The starting design is a 67-residue helical minibinder directed at a DUF4265 domain-containing protein from Neisseriaceae. All structures and shifts in binding described here are computed, and none has been confirmed by measurement.

Target sequence: MKKIFFKLTIKDGYPPVSEESIWGDKVEDNIFKIKNIPFYTKDVSFDDTVSVIEKNENLYYKKTVKSSGNSTIRVIFFSEEEIDECISHFEEMGCDYEKFSSNFISINIPITLNIEIVLNYLEYLSSKEIADYEYGKISQ

Starting binder sequence: SRRAELAAQMEAYRREAEERGDFALFQKLADPDKRAEASDEQLQLFANYQLLYIAMKRQEELEEAEQ

Predicted structure:
Amino acid sequence: MKKIFFKLTIKDGYPPVSEESIWGDKVEDNIFKIKNIPFYTKDVSFDDTVSVIEKNENLYYKKTVKSSGNSTIRVIFFSEEEIDECISHFEEMGCDYEKFSSNFISINIPITLNIEIVLNYLEYLSSKEIADYEYGKISQ
Amino acid sequence: SRRAELAAQMEAYRREAEERGDFALFQKLADPDKRAEASDEQLQLFANYQLLYIAMKRQEELEEAEQ
């Protein structure tokens, strides 16, 4: 795998970083399949196929050449007691996830899972002040 | 206002993070193999920035809904 760098647009001090790197598997020359669930970029989701430009031995995102249909949502938890149960619920629905920290995760919503089911659960968590969320790339 | 209070908290957090050099750490943590080497405390510093952002964004949405 190789790291692919994504430039981030900072508005009002967010995100607090100017770029994010994400693992990709080479498909062919300058074409990679995304193999992480992104935390900040809204350009790609897991399994998207992208073209890249090489600069100084680094690979930079150029554009998405084939969308996987997967969507990405970032979730932050306000309370540690509910995290394991919530993550289990995402997995039971069919989502995958990656942890940034104990209370900040990114979830992948496969094309085969109706995103409204996931959003209904996220709104419930938000209404109970258990967690809140931010959209990444939304394909549905 | 509550939005002004949250904005002040975010600015104070950002200023403290600059003084500690946390933004260099945050940029490093945006790399997955460097994240795997980080301590929970370092990761939580980054996640706290996310938490404040979400609180601000929710307050904006509430104020727009009241218009």

The binder's second helix lays Phe23 and Phe26 against target Pro16, while its Gln27 and Ala30 hydrogen-bond along the target from Ser18 to Ser21. Around the start of the third helix, binder Asp31 and Asp33 form salt bridges with target Lys3, and binder Pro32 rests on target Trp23. The fourth helix runs across a largely hydrophobic target surface that includes Tyr14, Ile76, Phe78, Phe100 and Phe104, and its Arg58 pairs with target Asp132. Each design below is made from the best one so far, called the working design.

## Design 1: D33E+D40E

Once D33E+D40E is made, the binder is predicted to grip the target more tightly than the starting design does. Both changes lengthen an acidic side chain by one methylene group. Binder Glu33 keeps the salt bridge to target Lys3 and the contact with Trp23. In the fourth helix, where Asp40 has no steady partner, Glu40 hydrogen-bonds to target Ser102, including its backbone. The added reach may explain the gain, although neither change is tested alone. Both enter the working design.

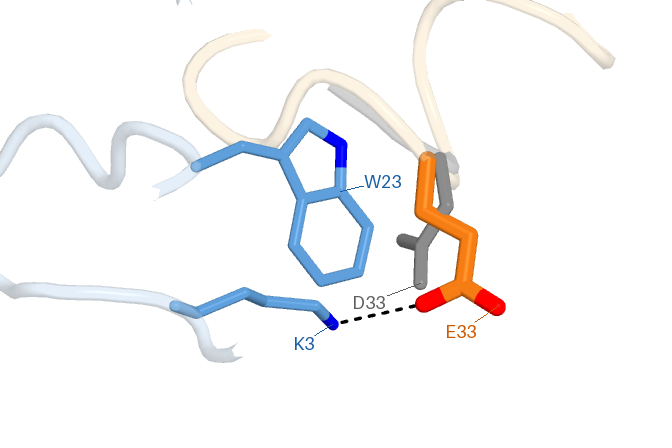
D33E is shown beside target Lys3 and Trp23, with the old side chain in gray, the new one in orange and target residues in blue. Dashes in these pictures mark polar contacts in a single prediction; a bond that most other predictions lack is treated as absent in the text.

## Design 2: L43A

For L43A, the model gives essentially unaltered binding. Leu43, in the binder's fourth helix, lies against target Phe100 and Ser101, and alanine still touches both, while binder Glu40 settles against target Ser102. A methyl group seems sufficient here but offers no clear advantage, so leucine stays.

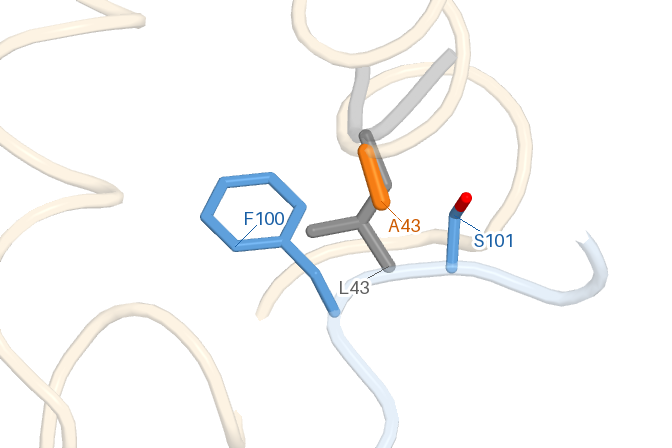
L43A is shown with target Phe100 and Ser101.

## Design 3: R35Q

R35Q appears to have little effect on predicted binding. Arg35, in the binder's third helix, lies across target Phe39 and Phe100, whereas the shorter glutamine reaches only Phe100. Binder Ala30 also gains a backbone hydrogen bond to target Ser21. Neither the positive charge nor the Phe39 contact looks essential, but the change is not adopted.

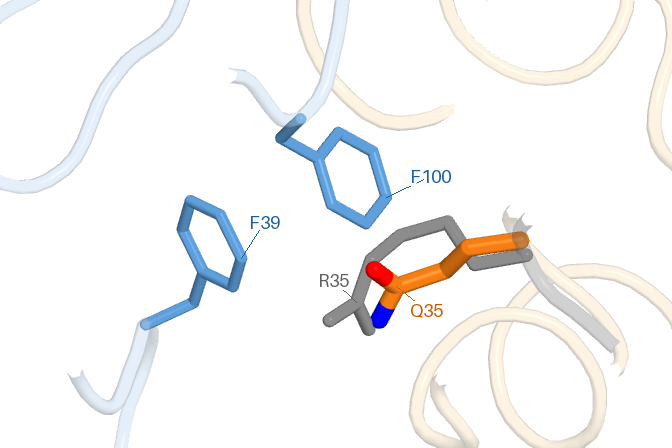
R35Q is shown with target Phe39 and Phe100.

## Design 4: D31H

Following D31H, the target is expected to be bound about as well as by the working design. This binder loop residue gives up its salt bridge with target Lys3, and the histidine instead contacts target Phe5 and Glu19 and hydrogen-bonds to Ser21. Binder Glu33 loses touch with target Trp23. The gains and losses plausibly cancel, and Asp31 is retained.

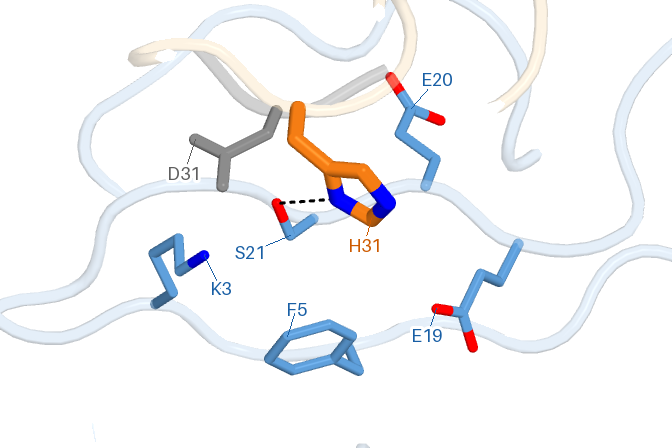
D31H is shown among target Lys3, Phe5, Glu19, Glu20 and Ser21.

## Design 5: F26Q+Y49S

Here F26Q+Y49S is examined, and predicted binding is greatly diminished. In the working design, Phe26 of the second helix and Tyr49 of the fourth both cover target Pro16. Tyr49 also lies against target Gly13 and Tyr14 and hydrogen-bonds to the Gly13 backbone. The variant cannot be placed reliably on the target. Aromatic rings stack well on proline, so the polar replacements probably weaken the hold on this loop, though their separate effects are unknown. Neither is kept.

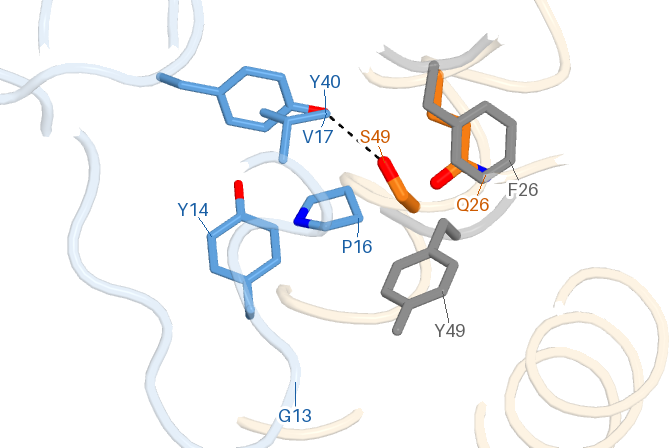
F26Q+Y49S is shown around target Gly13, Tyr14, Pro16, Val17 and Tyr40.

## Design 6: R35V+R58F

With R35V+R58F, the binder is modelled as holding the target far more loosely, and its position becomes uncertain. Valine is much shorter than the binder's Arg35, which spans target Phe39 and Phe100, and phenylalanine cannot reproduce the salt bridge from binder Arg58 to target Asp132. The tolerance of glutamine at position 35 casts suspicion on R58F, but branched valine suits a helix poorly and may also contribute. Both arginines remain.

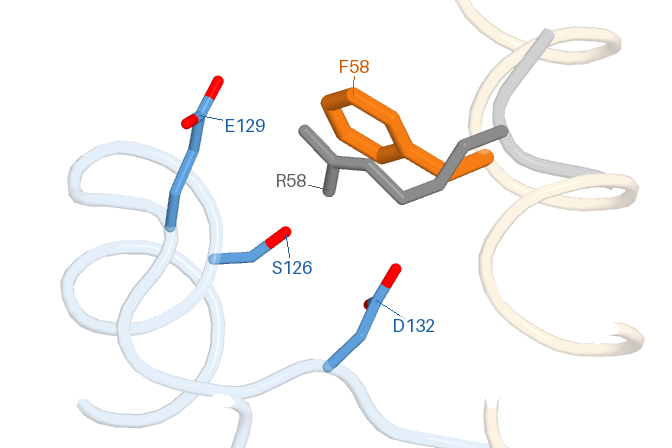
R58F is shown near target Ser126, Glu129 and Asp132.

## Design 7: R14M+R35Y

Once R14M+R35Y is made, the predicted grip is far looser than that of the working design. Arg14, in the binder's first helix, only grazes target Gly13, whereas Arg35 sits directly on target Phe39 and Phe100. A rigid tyrosine ring may fit there less well than flexible arginine or glutamine. No dependable complex emerges to test this idea, and R14M cannot be excluded as a cause. The pair is set aside.

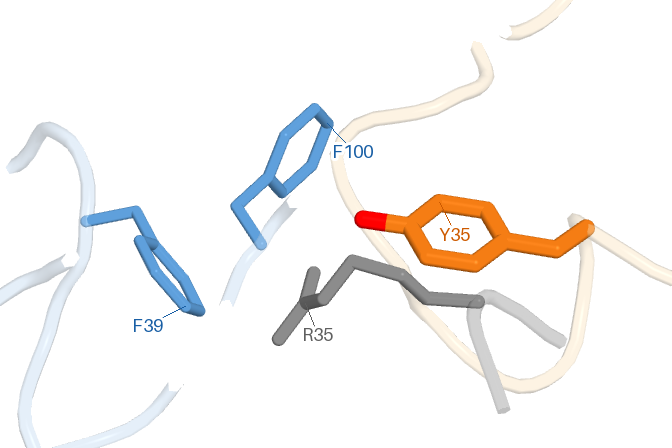
R35Y is shown with target Phe39 and Phe100.

## Design 8: P32Y

For P32Y, the model gives severely impaired binding and no trustworthy arrangement of the two proteins. Pro32 begins the binder's third helix and nestles against target Ser21 and Trp23. Proline suits both the first turn of a helix and the flat face of a tryptophan, and tyrosine is probably too large for the space. Proline is kept.

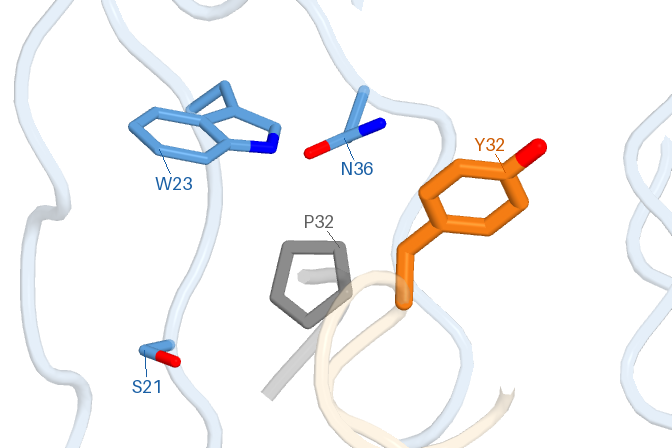
P32Y is shown with target Ser21, Trp23 and Asn36, the variant being laid onto the earlier design's pose.

## Design 9: M56A

M56A appears to improve predicted binding greatly. Neither methionine nor alanine at this fourth-helix position makes steady contact with the target, so local contacts do not explain the result. The differences arise at the binder's N-terminus, where Ser1 and the backbone of Arg2 now hydrogen-bond to target Glu129, and Arg3 lies against target Phe78. Removing bulk may let the helices settle differently and bring the first one toward the target. Ala56 joins the working design.

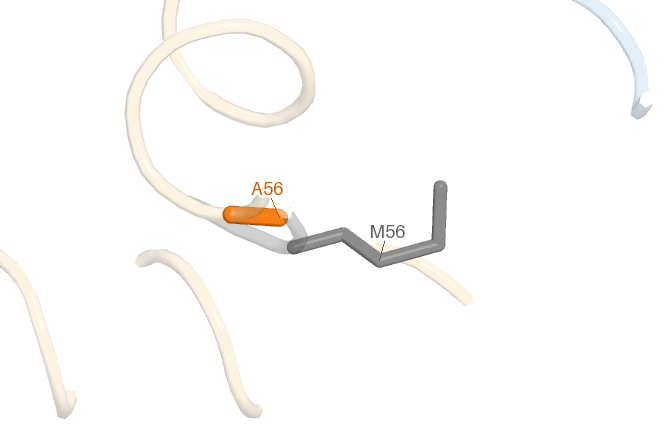
M56A is shown with no target residue close enough to be drawn.

## Design 10: E33D+L43Y

Following E33D+L43Y, the target is expected to be bound far less well than by the working design. Binder Asp33 preserves the salt bridge to target Lys3 and the contact with Trp23, but Tyr43 lies on target Ser101 where leucine lay on Phe100. Although binder Gln27 gains contact with target Val17, the hydrogen bonds from binder Ala30 to target Ser21 and from binder Gln44 to target Asn103 disappear. The large ring may be wedging the surfaces apart, but its effect is not isolated. Neither change is kept.

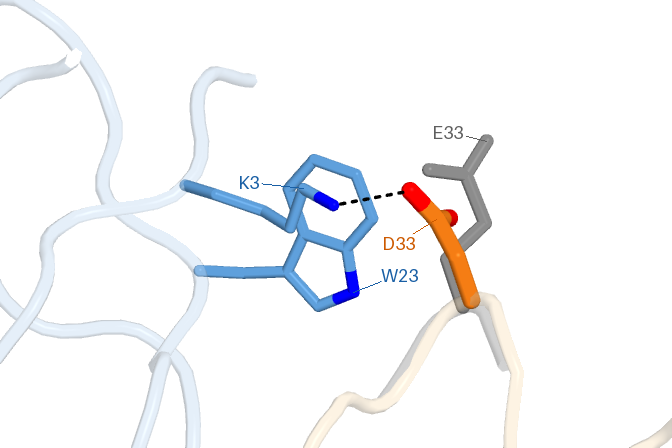
E33D is shown with target Lys3 and Trp23.

## Design 11: R58S

Here R58S is examined, and computed binding falls sharply. In the current working design, Arg58 forms a salt bridge with target Glu123, hydrogen-bonds to Ser126 and lies against Asp132. Serine offers only a hydrogen bond to Asp132, and the binder's N-terminus releases target Glu129 and Phe78. New contacts along the fourth helix, including a bond from binder Gln50 to target Glu134, evidently do not compensate. This acidic patch seems to need a long, positive side chain, and Arg58 stays.

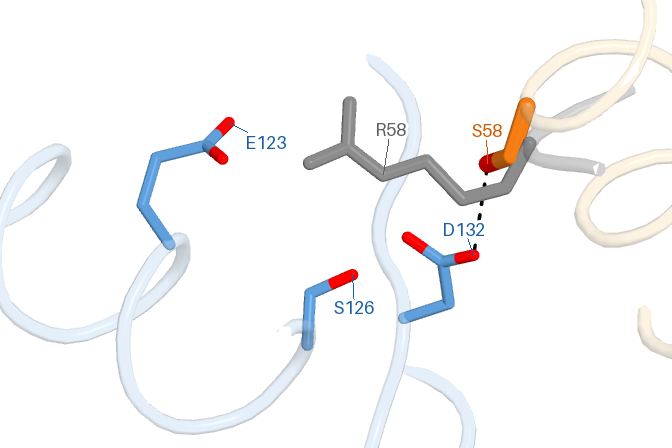
R58S is shown with target Glu123, Ser126 and Asp132.

## Design 12: R58E

With R58E, the binder is predicted to hold the target far more loosely. The bonds to target Glu123 and Ser126 are lost, the new carboxylate sits close to that of target Asp132, and the binder's N-terminal contacts again vanish. Repulsion probably adds to the damage, although the serine variant suggests that losing arginine is costly in itself. The change is discarded.

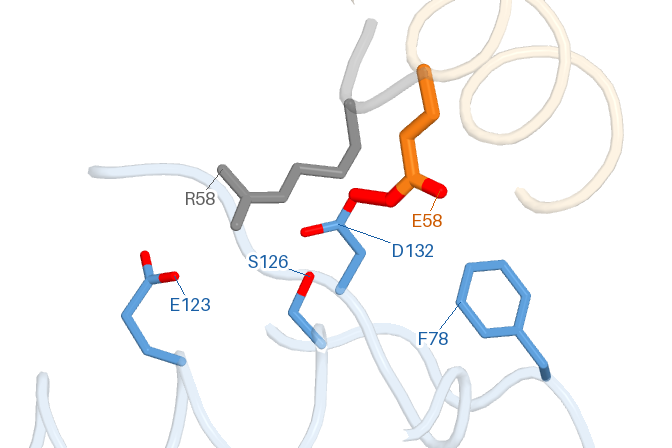
R58E is shown with target Phe78, Glu123, Ser126 and Asp132.

## Design 13: F46P

Once F46P is made, the binder is expected to grip more tightly than the working design does. Binder Phe46 touches target Pro16, Tyr40 and Phe100, whereas proline retains only Phe100. In exchange, binder Ala30 meets target Tyr40, binder Ala47 meets target Phe104, and binder Gln44 hydrogen-bonds to target Ser101. Binder Gln50 lets go of Tyr40, and binder Arg2 loses its backbone bond to target Glu129. The gain is surprising because proline usually disrupts helices, but its smaller size or a slight bend may seat the fourth helix more closely. Pro46 is carried forward.

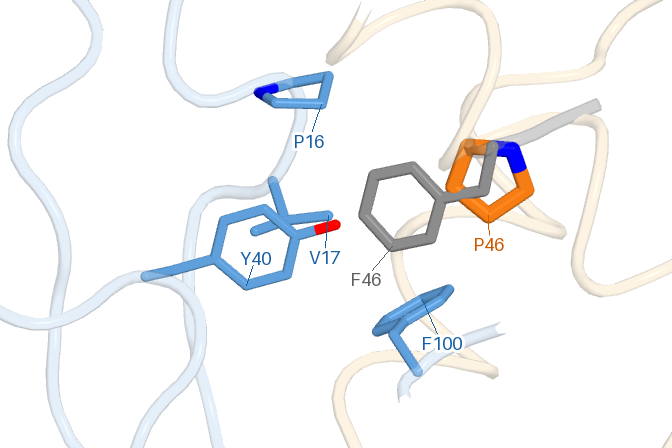
F46P is shown with target Pro16, Val17, Tyr40 and Phe100.

## Design 14: A24P+I54L

For A24P+I54L, the model gives strongly impaired binding, without a reliable placement. Binder Ala24 has no steady target contact, but proline there could distort the second helix, which presents Phe23, Phe26 and Gln27. Binder Ile54 fits against target Ile76 and Asp132, where the different branching of leucine might sit poorly. Either change could be responsible, and neither is adopted.

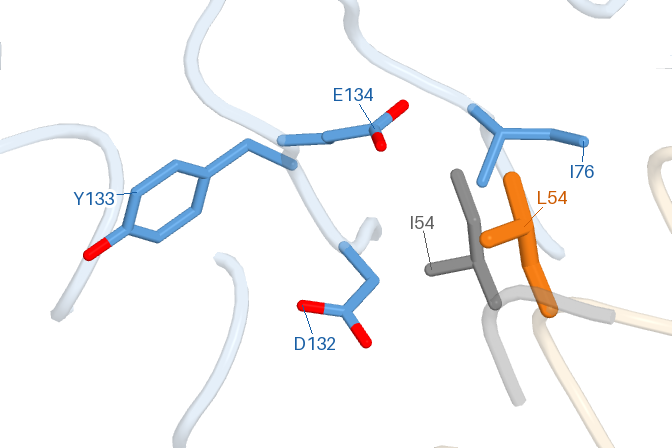
I54L is shown with target Ile76, Asp132, Tyr133 and Glu134.

## Design 15: L51F

L51F appears to impair predicted binding severely. Phenylalanine touches target Ile76 and Phe78 just as leucine does, yet farther away binder Ala30, Glu33 and Leu43 lose their packing against target Tyr40, Trp23 and Phe100, respectively. The larger side chain may prop up the fourth helix and loosen the fit elsewhere, even though its chemistry matches this hydrophobic patch. Leu51 is retained.

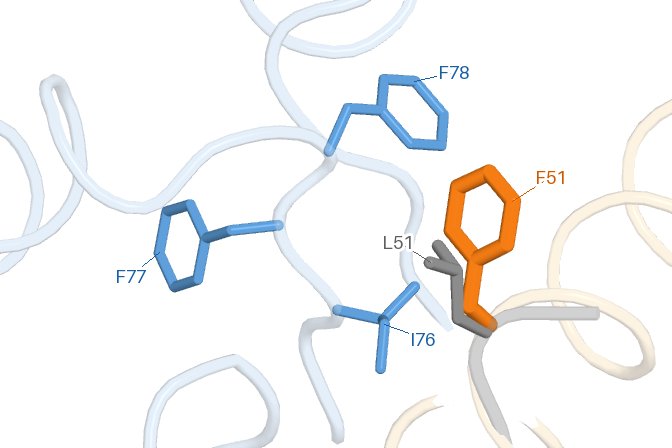
L51F is shown with target Ile76, Phe77 and Phe78.

## Design 16: Q50K

Following Q50K, the target is predicted to be bound far less well, and the complex is poorly defined. Gln50, midway along the binder's fourth helix, hydrogen-bonds to target Tyr14 and lies among Tyr14, Ile76 and Phe104. A neutral amide suits this mostly nonpolar setting, whereas lysine would probably bury a charge at considerable cost. Glutamine stays.

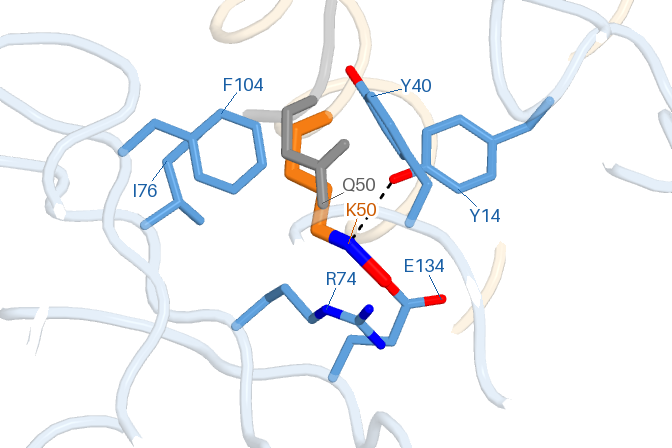
Q50K is shown among target Tyr14, Tyr40, Arg74, Ile76, Phe104 and Glu134.

## Design 17: E37R+N48R

Here E37R+N48R is examined, and modelled binding is much diminished. These positions, in the binder's third and fourth helices, make no steady target contact before or after. Binder Arg58 gains a salt bridge with target Asp132, but binder Arg2 leaves target Phe78 and binder Arg3 loses its hydrogen bonds to target Ser126. The added positive charge may disturb the arginine-rich N-terminus, although the contacts give no direct explanation. The working design is unchanged.

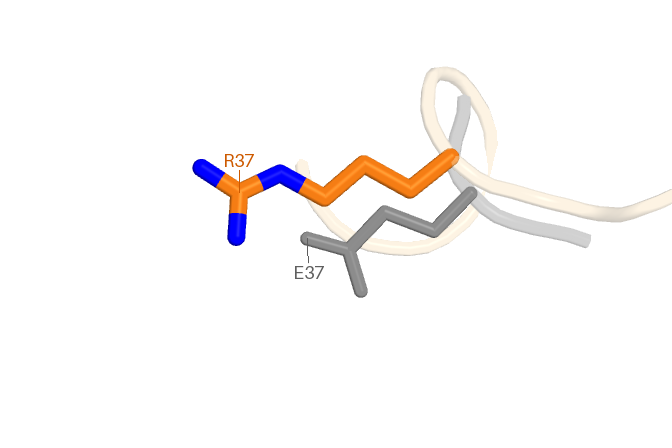
E37R is shown with no target residue near enough to be drawn.

## Design 18: F26M+L43V

With F26M+L43V, the binder is computed to hold the target far more loosely. It shifts on the target, so that Met26 touches target Ile10 and Gly13 as well as Pro16, the partner of the original phenylalanine. Val43 loses leucine's contacts with target Phe100 and Ser101. Binder Phe23 slides from target Pro16 to Asp12 and Gly13, and binder Arg14 and Gln27 lose bonds to the target backbone at Asp12 and Ser18. The displacement probably accounts for the loss, but it cannot be assigned to either change, and both are dropped.

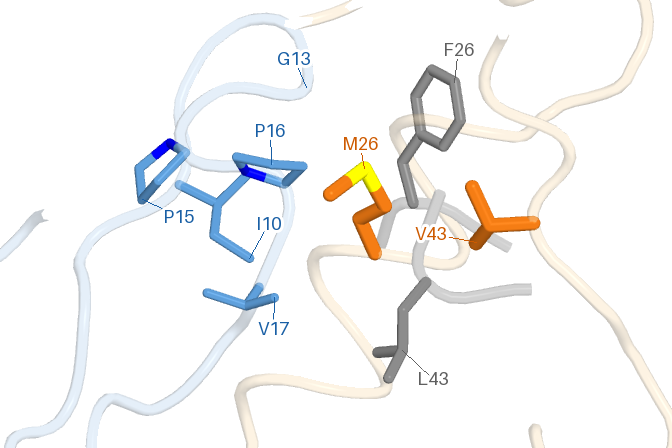
F26M+L43V is shown with target Ile10, Gly13, Pro15, Pro16 and Val17, the old binder being laid onto the new pose.

## What the predictions favor

The best binder overall is design 13, which carries D33E+D40E+F46P+M56A and is predicted to bind far better than the starting design.

Final binder sequence: SRRAELAAQMEAYRREAEERGDFALFQKLADPEKRAEASEEQLQLPANYQLLYIAAKRQEELEEAEQ

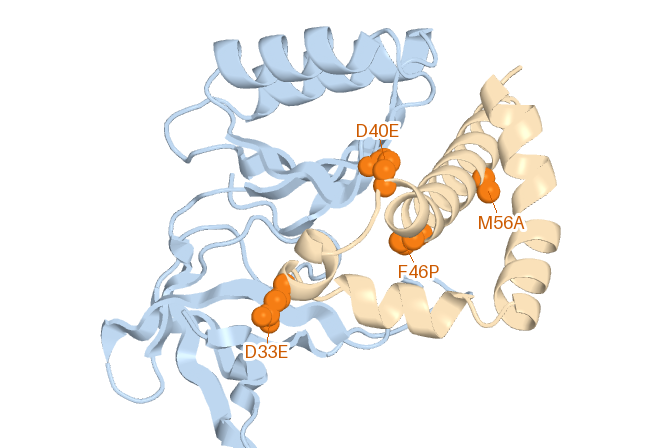
The whole final complex is shown with the target in pale blue, the binder in pale orange and the side chains that differ from the start as orange spheres.

The predictions favor a closely seated fourth helix, with aliphatic Leu51 and Ile54 over target Ile76 and neutral Gln50 bonded to target Tyr14. Extra bulk is not rewarded along this helix, since phenylalanine at 51 is costly, alanine suffices at 43, and the smaller Pro46 and Ala56 each improve predicted binding. Elsewhere, the favored binder keeps aromatic Phe23, Phe26 and Tyr49 around target Pro16, compact Pro32 against target Trp23, and Gln27 and Ala30 bonded to the target backbone.

Around this core, the predictions favor complementary polar groups. Acidic binder residues at 31 and 33 face target Lys3, though histidine is tolerated at 31, and Glu40 reaches target Ser102. Binder position 35 accepts flexible arginine or glutamine over target Phe100. Binder Arg3 and Arg58 engage the acidic target patch of Glu123, Glu129 and Asp132.

The changes most clearly disfavored are a large ring at binder position 32 or 51, lysine at 50, and a short or acidic residue at 58. Replacing the rings at 26 and 49 together is also costly, as is introducing arginines at both 37 and 48, which shows that positions with no steady target contact can still govern predicted binding.